The starting design is a 68-residue minibinder set against a SnoaL-like domain-containing protein from Streptosporangiales. It sits mainly on its second helix and the loop leading into it. Every structure and binding effect described here comes from computation rather than experiment.

Target sequence: MKEHMMSREVAKEPRDLSRLFFERVNAGDVGGVVELFEPDAVSRFPDGTLAVGHDQLRAAFEELVASGVEFSAVDDRPSLVNGDLAMTSRHLPIGDVPVEVARRQADGSWRWVLDWANVLTS

Starting binder sequence: SKKEKVKELIKKGNKFAIYLIKDKILKKFADSEEAKKLKEKFLKELKKAAKKGDKEKLIKLVDEVFEN

Co-folded model of the target and the binder:
């Protein structure tokens, strides 16, 4: 039987994406984390490997949840928005600086399409 | 134990285990002048071992920074 769920909050602004990401990772909600990404999104992880599309993203976020890493609440830098595209970023307490590109969806919500998990790694 | 759990993550090649080590270093060596040099040393060693994918050095770091 398909799990009955209240509809998950969507990202109404680009900055909502990181808050939802941290909340959902901390809650172990891998499906909810994956929903923050477009089906063909590309993430580059700190070890330089890529996850392309939802199946690979899900596997990576299963590893993240299994690791037990937890995220503190962190305020985003001001988003840089041009029409249906935005750049998002923040300083994490562990020193990483993720940078992402988000895109406005047909329903007005935002999803990530590109994710460089830490631009401070080569 | 937490120490053994982190070692198992490293052995499995979990790509996020390095964040658990980094977090431990940052918390163990917080904000004393004497600890600052050890913190910088361990963070440098972690960065080098993580870049090389050197599981043996990562496990050694876990032994050095995680408590019994």
């Amino acid at each position: 039987m398909k799990e009955h769920m209240m509809s998950r909050e969507v990202a109404k602004e680009p900055r909502d994406l990181s808050r939802l990401f941290f909340e959902r990772v901390n809650a172990g909600d891998v499906g909810g984390v994956v929903e923050l990404f477009e089906p063909d999104a590309v993430s580059r992880f700190p070890d330089g490997t890529l996850a392309v599309g939802h199946d690979q993203l899900r596997a990576a976020f299963e590893e993240l949840v299994a690791s037990g890493v937890e995220f503190s609440a962190v305020d985003d830098r001001p988003s840089l928005v041009n029409g249906d595209l935005a750049m998002t970023s923040r300083h994490l307490p562990i020193g990483d600086v993720p940078v992402e590109v988000a895109r406005r969806q047909a329903d007005g919500s935002w999803r990530w399409v590109l994710d460089w998990a830490n631009v401070l790694t080569s | 134990s937490k120490k053994e759990k982190v070692k198992e993550l490293i052995k499995k090649g979990n790509k996020f285990a390095i964040y658990l080590i980094k977090d431990k270093i940052l918390k163990k060596f917080a904000d004393s002048e004497e600890a600052k040099k050890l913190k910088e040393k361990f963070l440098k060693e972690l960065k080098k071992a993580a870049k090389k994918g050197d599981k043996e050095k990562l496990i050694k770091l876990v032994d050095e920074v995680f408590e019994n």

The binder's first helix rests L9 on target S67, while loop residues N14 and K15 hold target E63. Along the second helix, binder F16, Y19 and L20 meet a largely nonpolar surface that includes target F45, P46, L64 and V69, and binder K22 and L26 reach the target loop around I94. Each new design is made from the best so far, called the parent, and compared with it. Mutations are always in the binder.

## K22R+L26F

What happens when two neighbours of target I94 grow, as in K22R+L26F? Both K22 and L26 lean on I94, and the lysine also hydrogen-bonds to its backbone and forms a salt bridge with target D96.

Predicted affinity falls. Both new side chains still touch I94 and arginine keeps the salt bridge, but the backbone hydrogen bond is gone. That loss may contribute, though the two mutations cannot be separated.

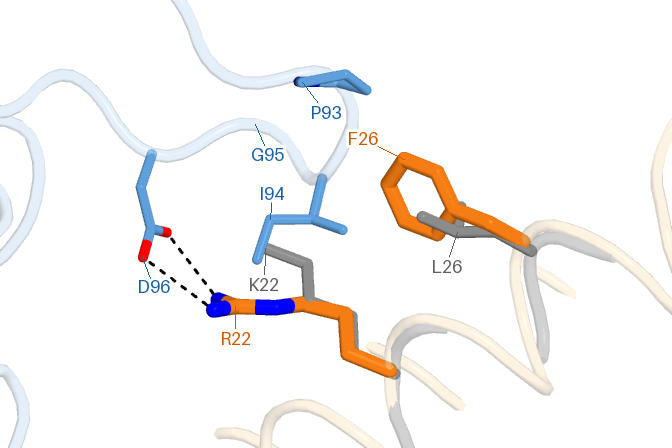
K22R+L26F beside target I94 and D96, with old side chains gray, new ones orange and target residues blue. In every panel, a dashed line is a polar contact in that particular model; some don't hold up in repeat predictions, and the text doesn't count them.

## F16I

Can one hydrophobic residue stand in for another with F16I? The phenylalanine lies against target F45, E63 and L64.

The mutation is predicted to be severely damaging, and the binder has no reliable placement. Isoleucine is smaller and branches near the backbone, so it probably cannot fill the space a flat ring occupies.

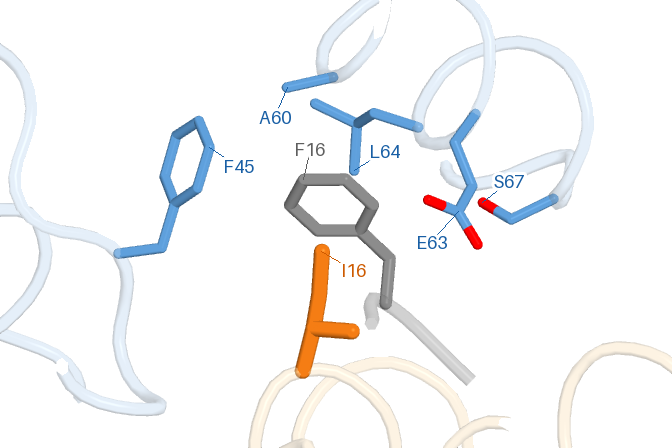
F16I among target F45, E63 and L64.

## L9I+K22R

How do two conservative mutations, L9I+K22R, fare together? L9 touches target S67, and K22 engages target I94 and D96.

This design underperforms in silico. I9 stays on S67, now joined by binder N14, while R22 again keeps the salt bridge without the backbone hydrogen bond. Arginine is common to both designs so far that alter this position, which makes it a suspect, but it has not been tested alone.

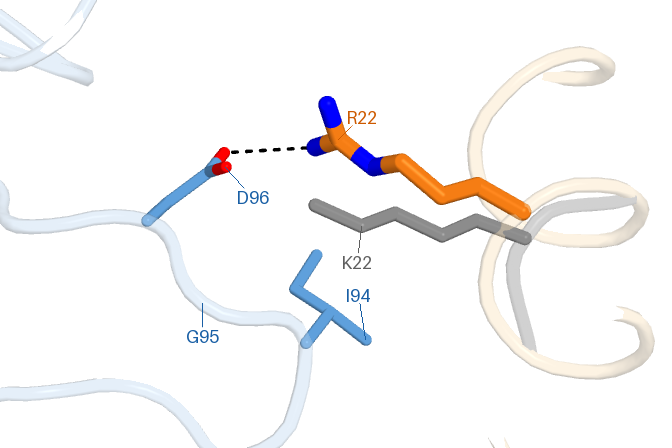
K22R next to target I94, G95 and D96.

## F16K+L20N

What does the second helix make of the polar pair F16K+L20N? F16 covers target F45, E63 and L64, and L20 meets target V69.

A much weaker binder is expected, with no dependable pose. Lysine might seem a good partner for E63, but putting a charge and an amide against mostly nonpolar surface probably costs more than such a pairing could return.

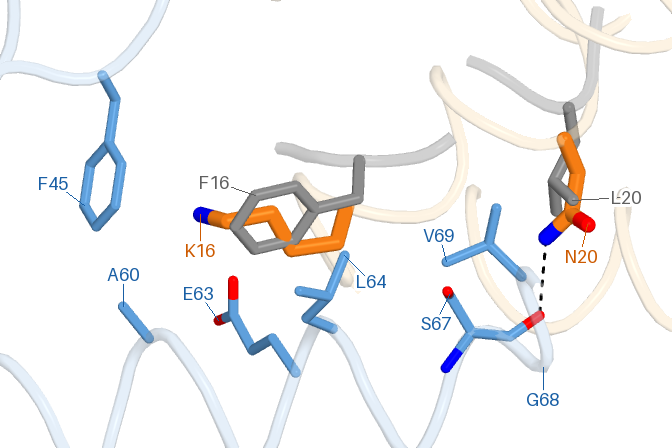
F16K+L20N facing target F45, E63, L64 and V69.

## K22L

Is a purely hydrophobic side chain enough in K22L? The lysine offers its carbon chain to target I94, and its charged tip to the I94 backbone and target D96.

The change is expected to hurt. Leucine preserves the I94 contact but can make neither polar interaction. With only one mutation present, this suggests that the lysine's tip does useful work.

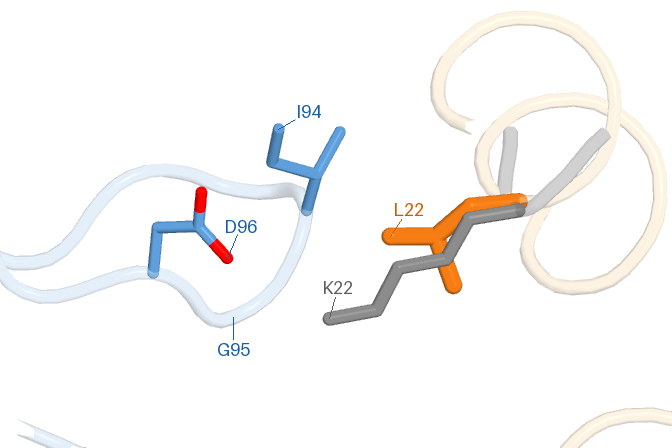
K22L alongside target I94 and D96.

## K22A+K51R

What follows from shortening one lysine and enlarging another in K22A+K51R? K22 holds target I94 and D96, whereas K51, on the third helix, has no lasting contact with the target.

Predicted affinity drops. A22 still touches I94 and R51 reaches target S122. Binder Y19 picks up target V69, and binder L26 moves from I94 to target P93. These additions apparently fail to make up for the missing polar interactions at position 22.

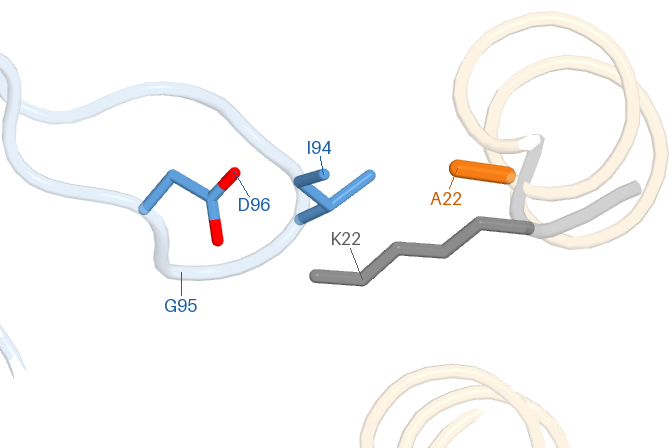
K22A near target I94 and D96.

## K15H+Y19K

How does the interface respond to K15H+Y19K? K15 lies on target F45 and holds target E63 through a salt bridge and a backbone hydrogen bond. Y19 contacts target P46, I94 and D96, hydrogen-bonding to the last.

The pair is predicted to be highly damaging and leaves the binding mode uncertain. Histidine is short and mostly uncharged, while lysine lacks tyrosine's broad face, so either could be responsible.

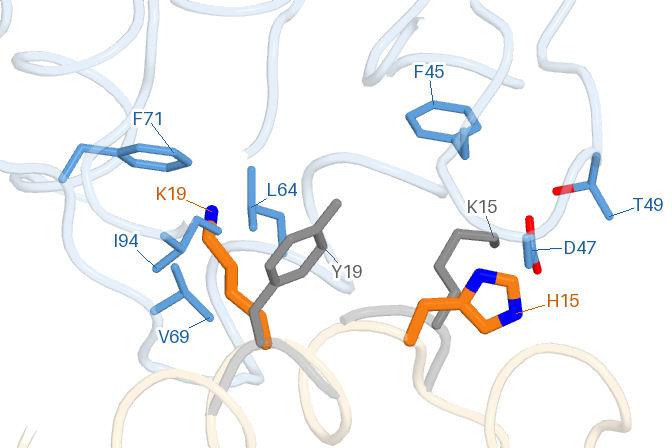
K15H+Y19K laid onto the parent's pose, near target F45, D47, V69 and I94.

## F16R+L26W

What about two large side chains, F16R+L26W? The original ring sits among target F45, E63 and L64, and the leucine rests on target I94.

This design underperforms badly in silico, and no convincing complex emerges. Arginine probably brings an unwelcome charge to the nonpolar site around position 16. Since changing F16 alone can do this much, we learn little about the tryptophan.

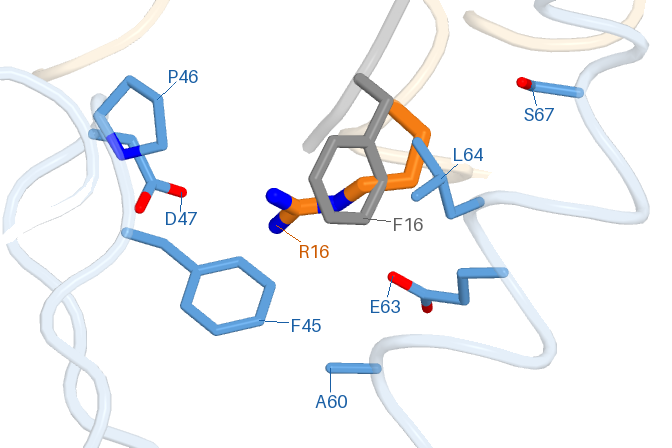
F16R with target F45, E63 and L64.

## F16L+K22S

Can the binder go smaller with F16L+K22S? This replaces the ring against target F45, E63 and L64, and the lysine that engages target I94 and D96.

Predicted affinity falls steeply, and the pose is unresolved. Leucine lacks the ring's shape and serine cannot form a salt bridge. Shortening position 22 to alanine was less costly, so F16L is the likelier main cause.

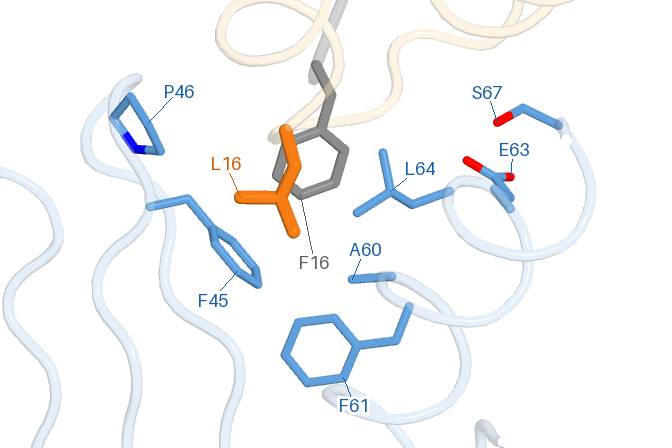
F16L amid target F45, E63 and L64.

## Y19H+K22R

What if both residues bonded to target D96 change, in Y19H+K22R? Y19 also touches target P46 and I94, and K22 also holds the I94 backbone.

The combination is expected to hurt greatly, with no trustworthy placement of the binder. Earlier designs carrying R22 kept their poses, which points toward histidine. Its smaller, more polar ring may cover this surface poorly.

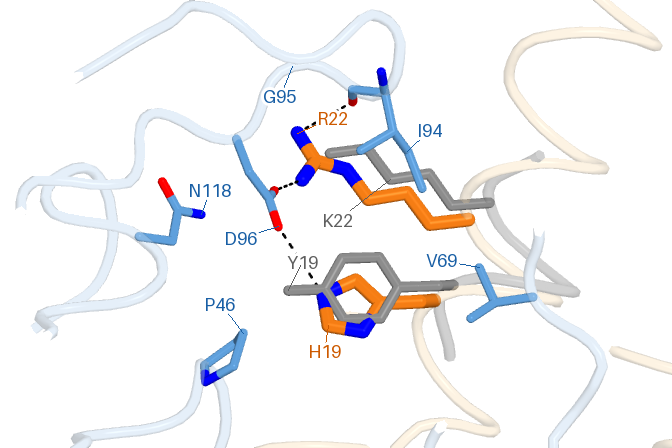
Y19H+K22R near target P46, I94 and D96.

## N14S

How much does a small loop mutation, N14S, matter? The asparagine rests against target E63 and hydrogen-bonds to its backbone.

The result is expected to be a weaker binder. Serine makes its own hydrogen bond to E63, but binder K15 loses its backbone bond to that residue, and Y19 loses target P46 and its hydrogen bond to D96. New contacts arise from binder K5, Y19 and L20 to target A66, V69 and S67, respectively. Such widespread changes suggest that N14 helps position the loop and the helix after it.

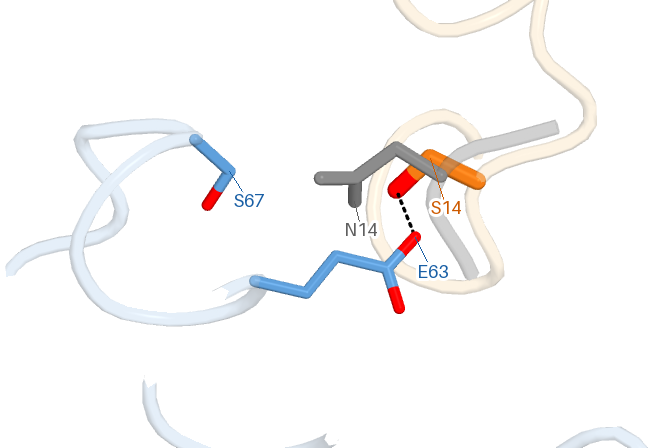
N14S beside target E63 and S67.

## L20F+K22V

What comes of adding hydrophobic character through L20F+K22V? L20 contacts target V69, while K22 pairs with target D96 and holds I94.

Modelled affinity falls sharply, and the binder finds no well-defined seat. Valine gives up the salt bridge, but so did leucine and alanine with milder results. The ring may crowd V69, or valine may unsettle the helix.

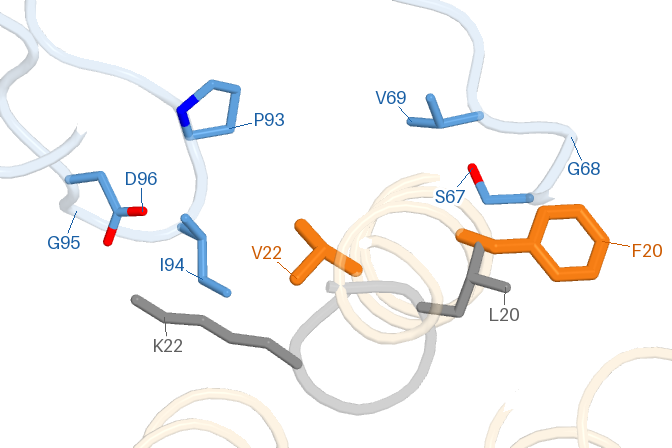
L20F+K22V by target V69, I94 and D96.

## F16L+Y19W

Can bulk be moved one turn along the helix with F16L+Y19W? F16 meets target F45, E63 and L64, and Y19 meets target P46, I94 and D96.

The design falls far short of the parent in silico, without a credible pose. Tryptophan apparently cannot compensate for the loss of F16, though its own effect remains unknown. The starting design is still the parent.

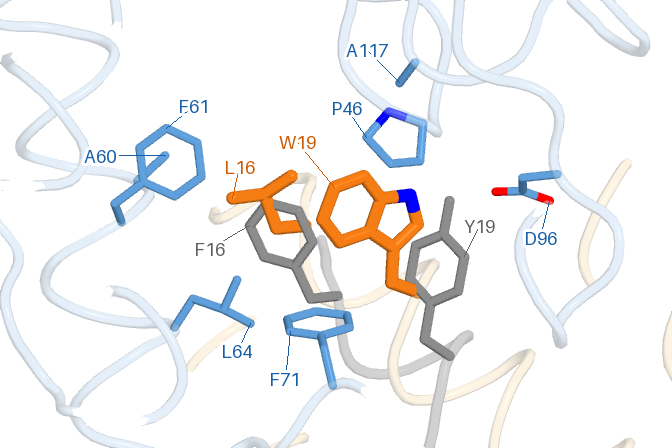
F16L+Y19W around target P46, L64, F71 and D96.

## L26Y

What does a tyrosine do in L26Y? The leucine's only target partner is I94.

This mutation is predicted to be advantageous, and the design becomes the parent. Y26 spans target I94 and G95. Binder I18 now reaches target P46, and Y19 gains target L64 and V69. Two hydrogen bonds disappear, from Y19 to D96 and from K22 to the I94 backbone, so neither appears essential. Broader packing probably outweighs them. The earlier rings at position 26 came with other mutations, so we cannot tell whether the hydroxyl matters.

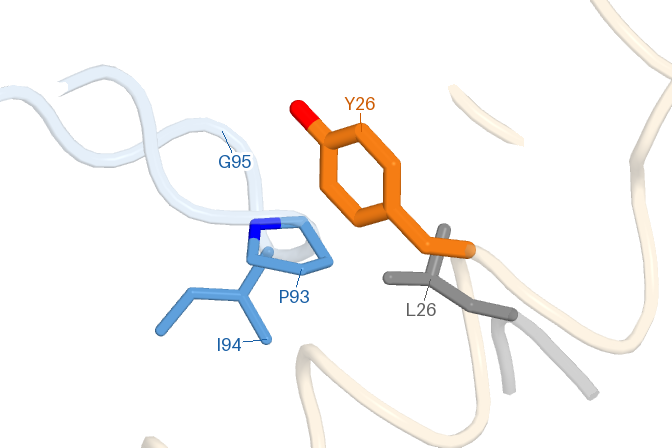
L26Y against target P93, I94 and G95.

## K15R+A50V

With Y26 in place, how does K15R+A50V fare? K15 now touches target F45 and D47 and keeps both its bonds to target E63. A50, on the third helix, makes no persistent target contact.

Predicted affinity rises, and both mutations are carried forward. R15 retains F45 and the E63 bonds, adds packing on target A60 and E63, and hydrogen-bonds to target T49. V50 takes up contact with target D47. Arginine's long reach and several hydrogen-bond donors plausibly suit this spot, but valine may share the credit.

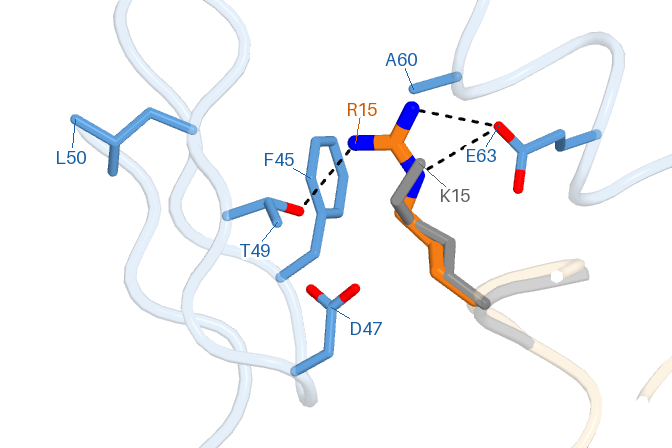
K15R among target F45, T49, A60 and E63.

## R15E+D23E

What happens with two glutamates, R15E+D23E? R15 engages target F45, T49, A60 and E63, while D23 only grazes target I94.

The pair is expected to hurt considerably. E15 loses the arginine's contacts and lies close to the like-charged target D47. Although E23 settles on I94, the binder shifts, pulling I18 and Y19 off target P46 and F16 off target A60. Charge reversal between two target acids is the likely problem.

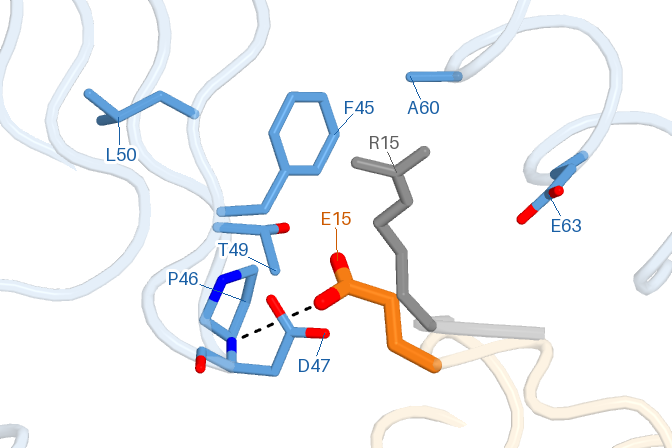
R15E near target D47, T49 and E63.

## R15N

What does a neutral side chain make of the same place in R15N? Again, the arginine lies on target F45 and A60 and bonds to target T49 and E63.

A far weaker binder is expected. N15 touches only target D47, and binder I18 loses target P46. Avoiding repulsion is therefore not enough, and the position seems to need length and positive charge. R15 stays.

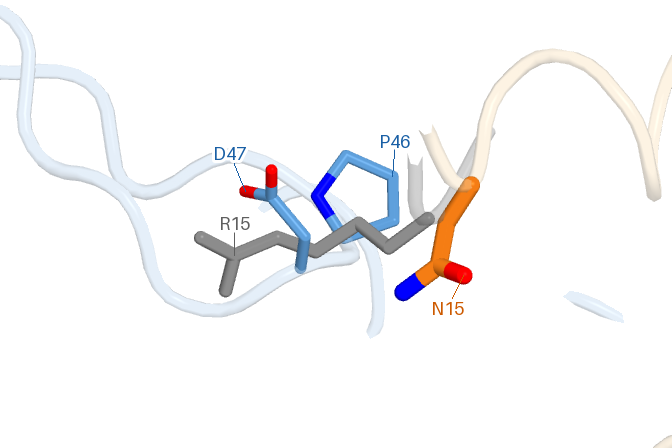
R15N by target P46 and D47, with the parent laid onto the new pose.

## D31G+K47D

Do mutations away from the main contact helix matter, as in D31G+K47D? Binder D31 sits in a loop with no regular target partner, and binder K47, on the third helix, touches target T121.

The design outperforms the parent in silico, and both mutations are kept. G31 remains out of contact, and the binder's new D47 still touches T121. The contacts do not explain the gain, and neither mutation can be credited alone.

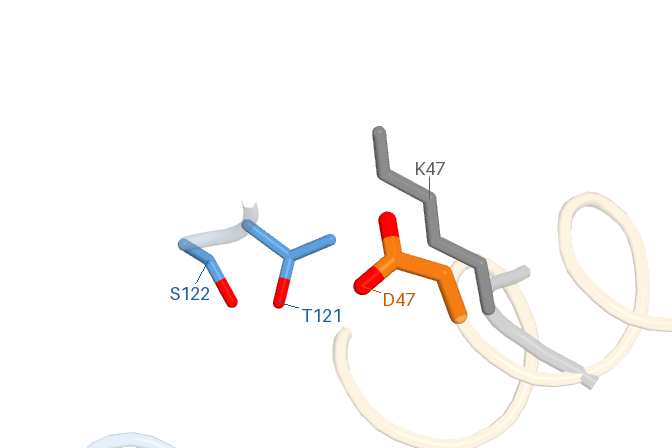
Binder K47D next to target T121 and S122.

## What the target wants

The best design overall carries K15R+L26Y+D31G+K47D+A50V. It is predicted to bind far better than the starting design, with a confidently modelled interface.

Final binder sequence: SKKEKVKELIKKGNRFAIYLIKDKIYKKFAGSEEAKKLKEKFLKELDKAVKKGDKEKLIKLVDEVFEN

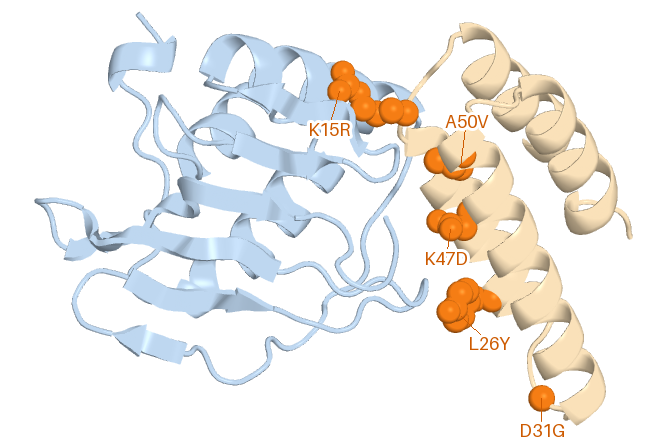
The final complex, with the target pale blue, the binder pale orange and side chains that differ from the start as orange spheres.

The predictions favor a core of binder F16 on target F45, A60, E63 and L64, and binder Y19 on target P46, L64, V69, F71 and I94, with L20 beside them on V69. Every design that replaces one of these three fares far worse, although only F16 is changed alone.

On one flank, they favor N14 to hold the target E63 backbone, and a long, positive side chain at 15, with arginine reaching both E63 and target T49. On the other, they favor K22 paired with target D96 and tyrosine at 26 across target I94 and G95. Binder G31, D47 and V50 belong to favored combinations, but their separate contributions are unknown.

The changes to avoid, by these predictions, are aliphatic or charged replacements for F16, short or acidic residues at 15, and giving up the lysine at 22.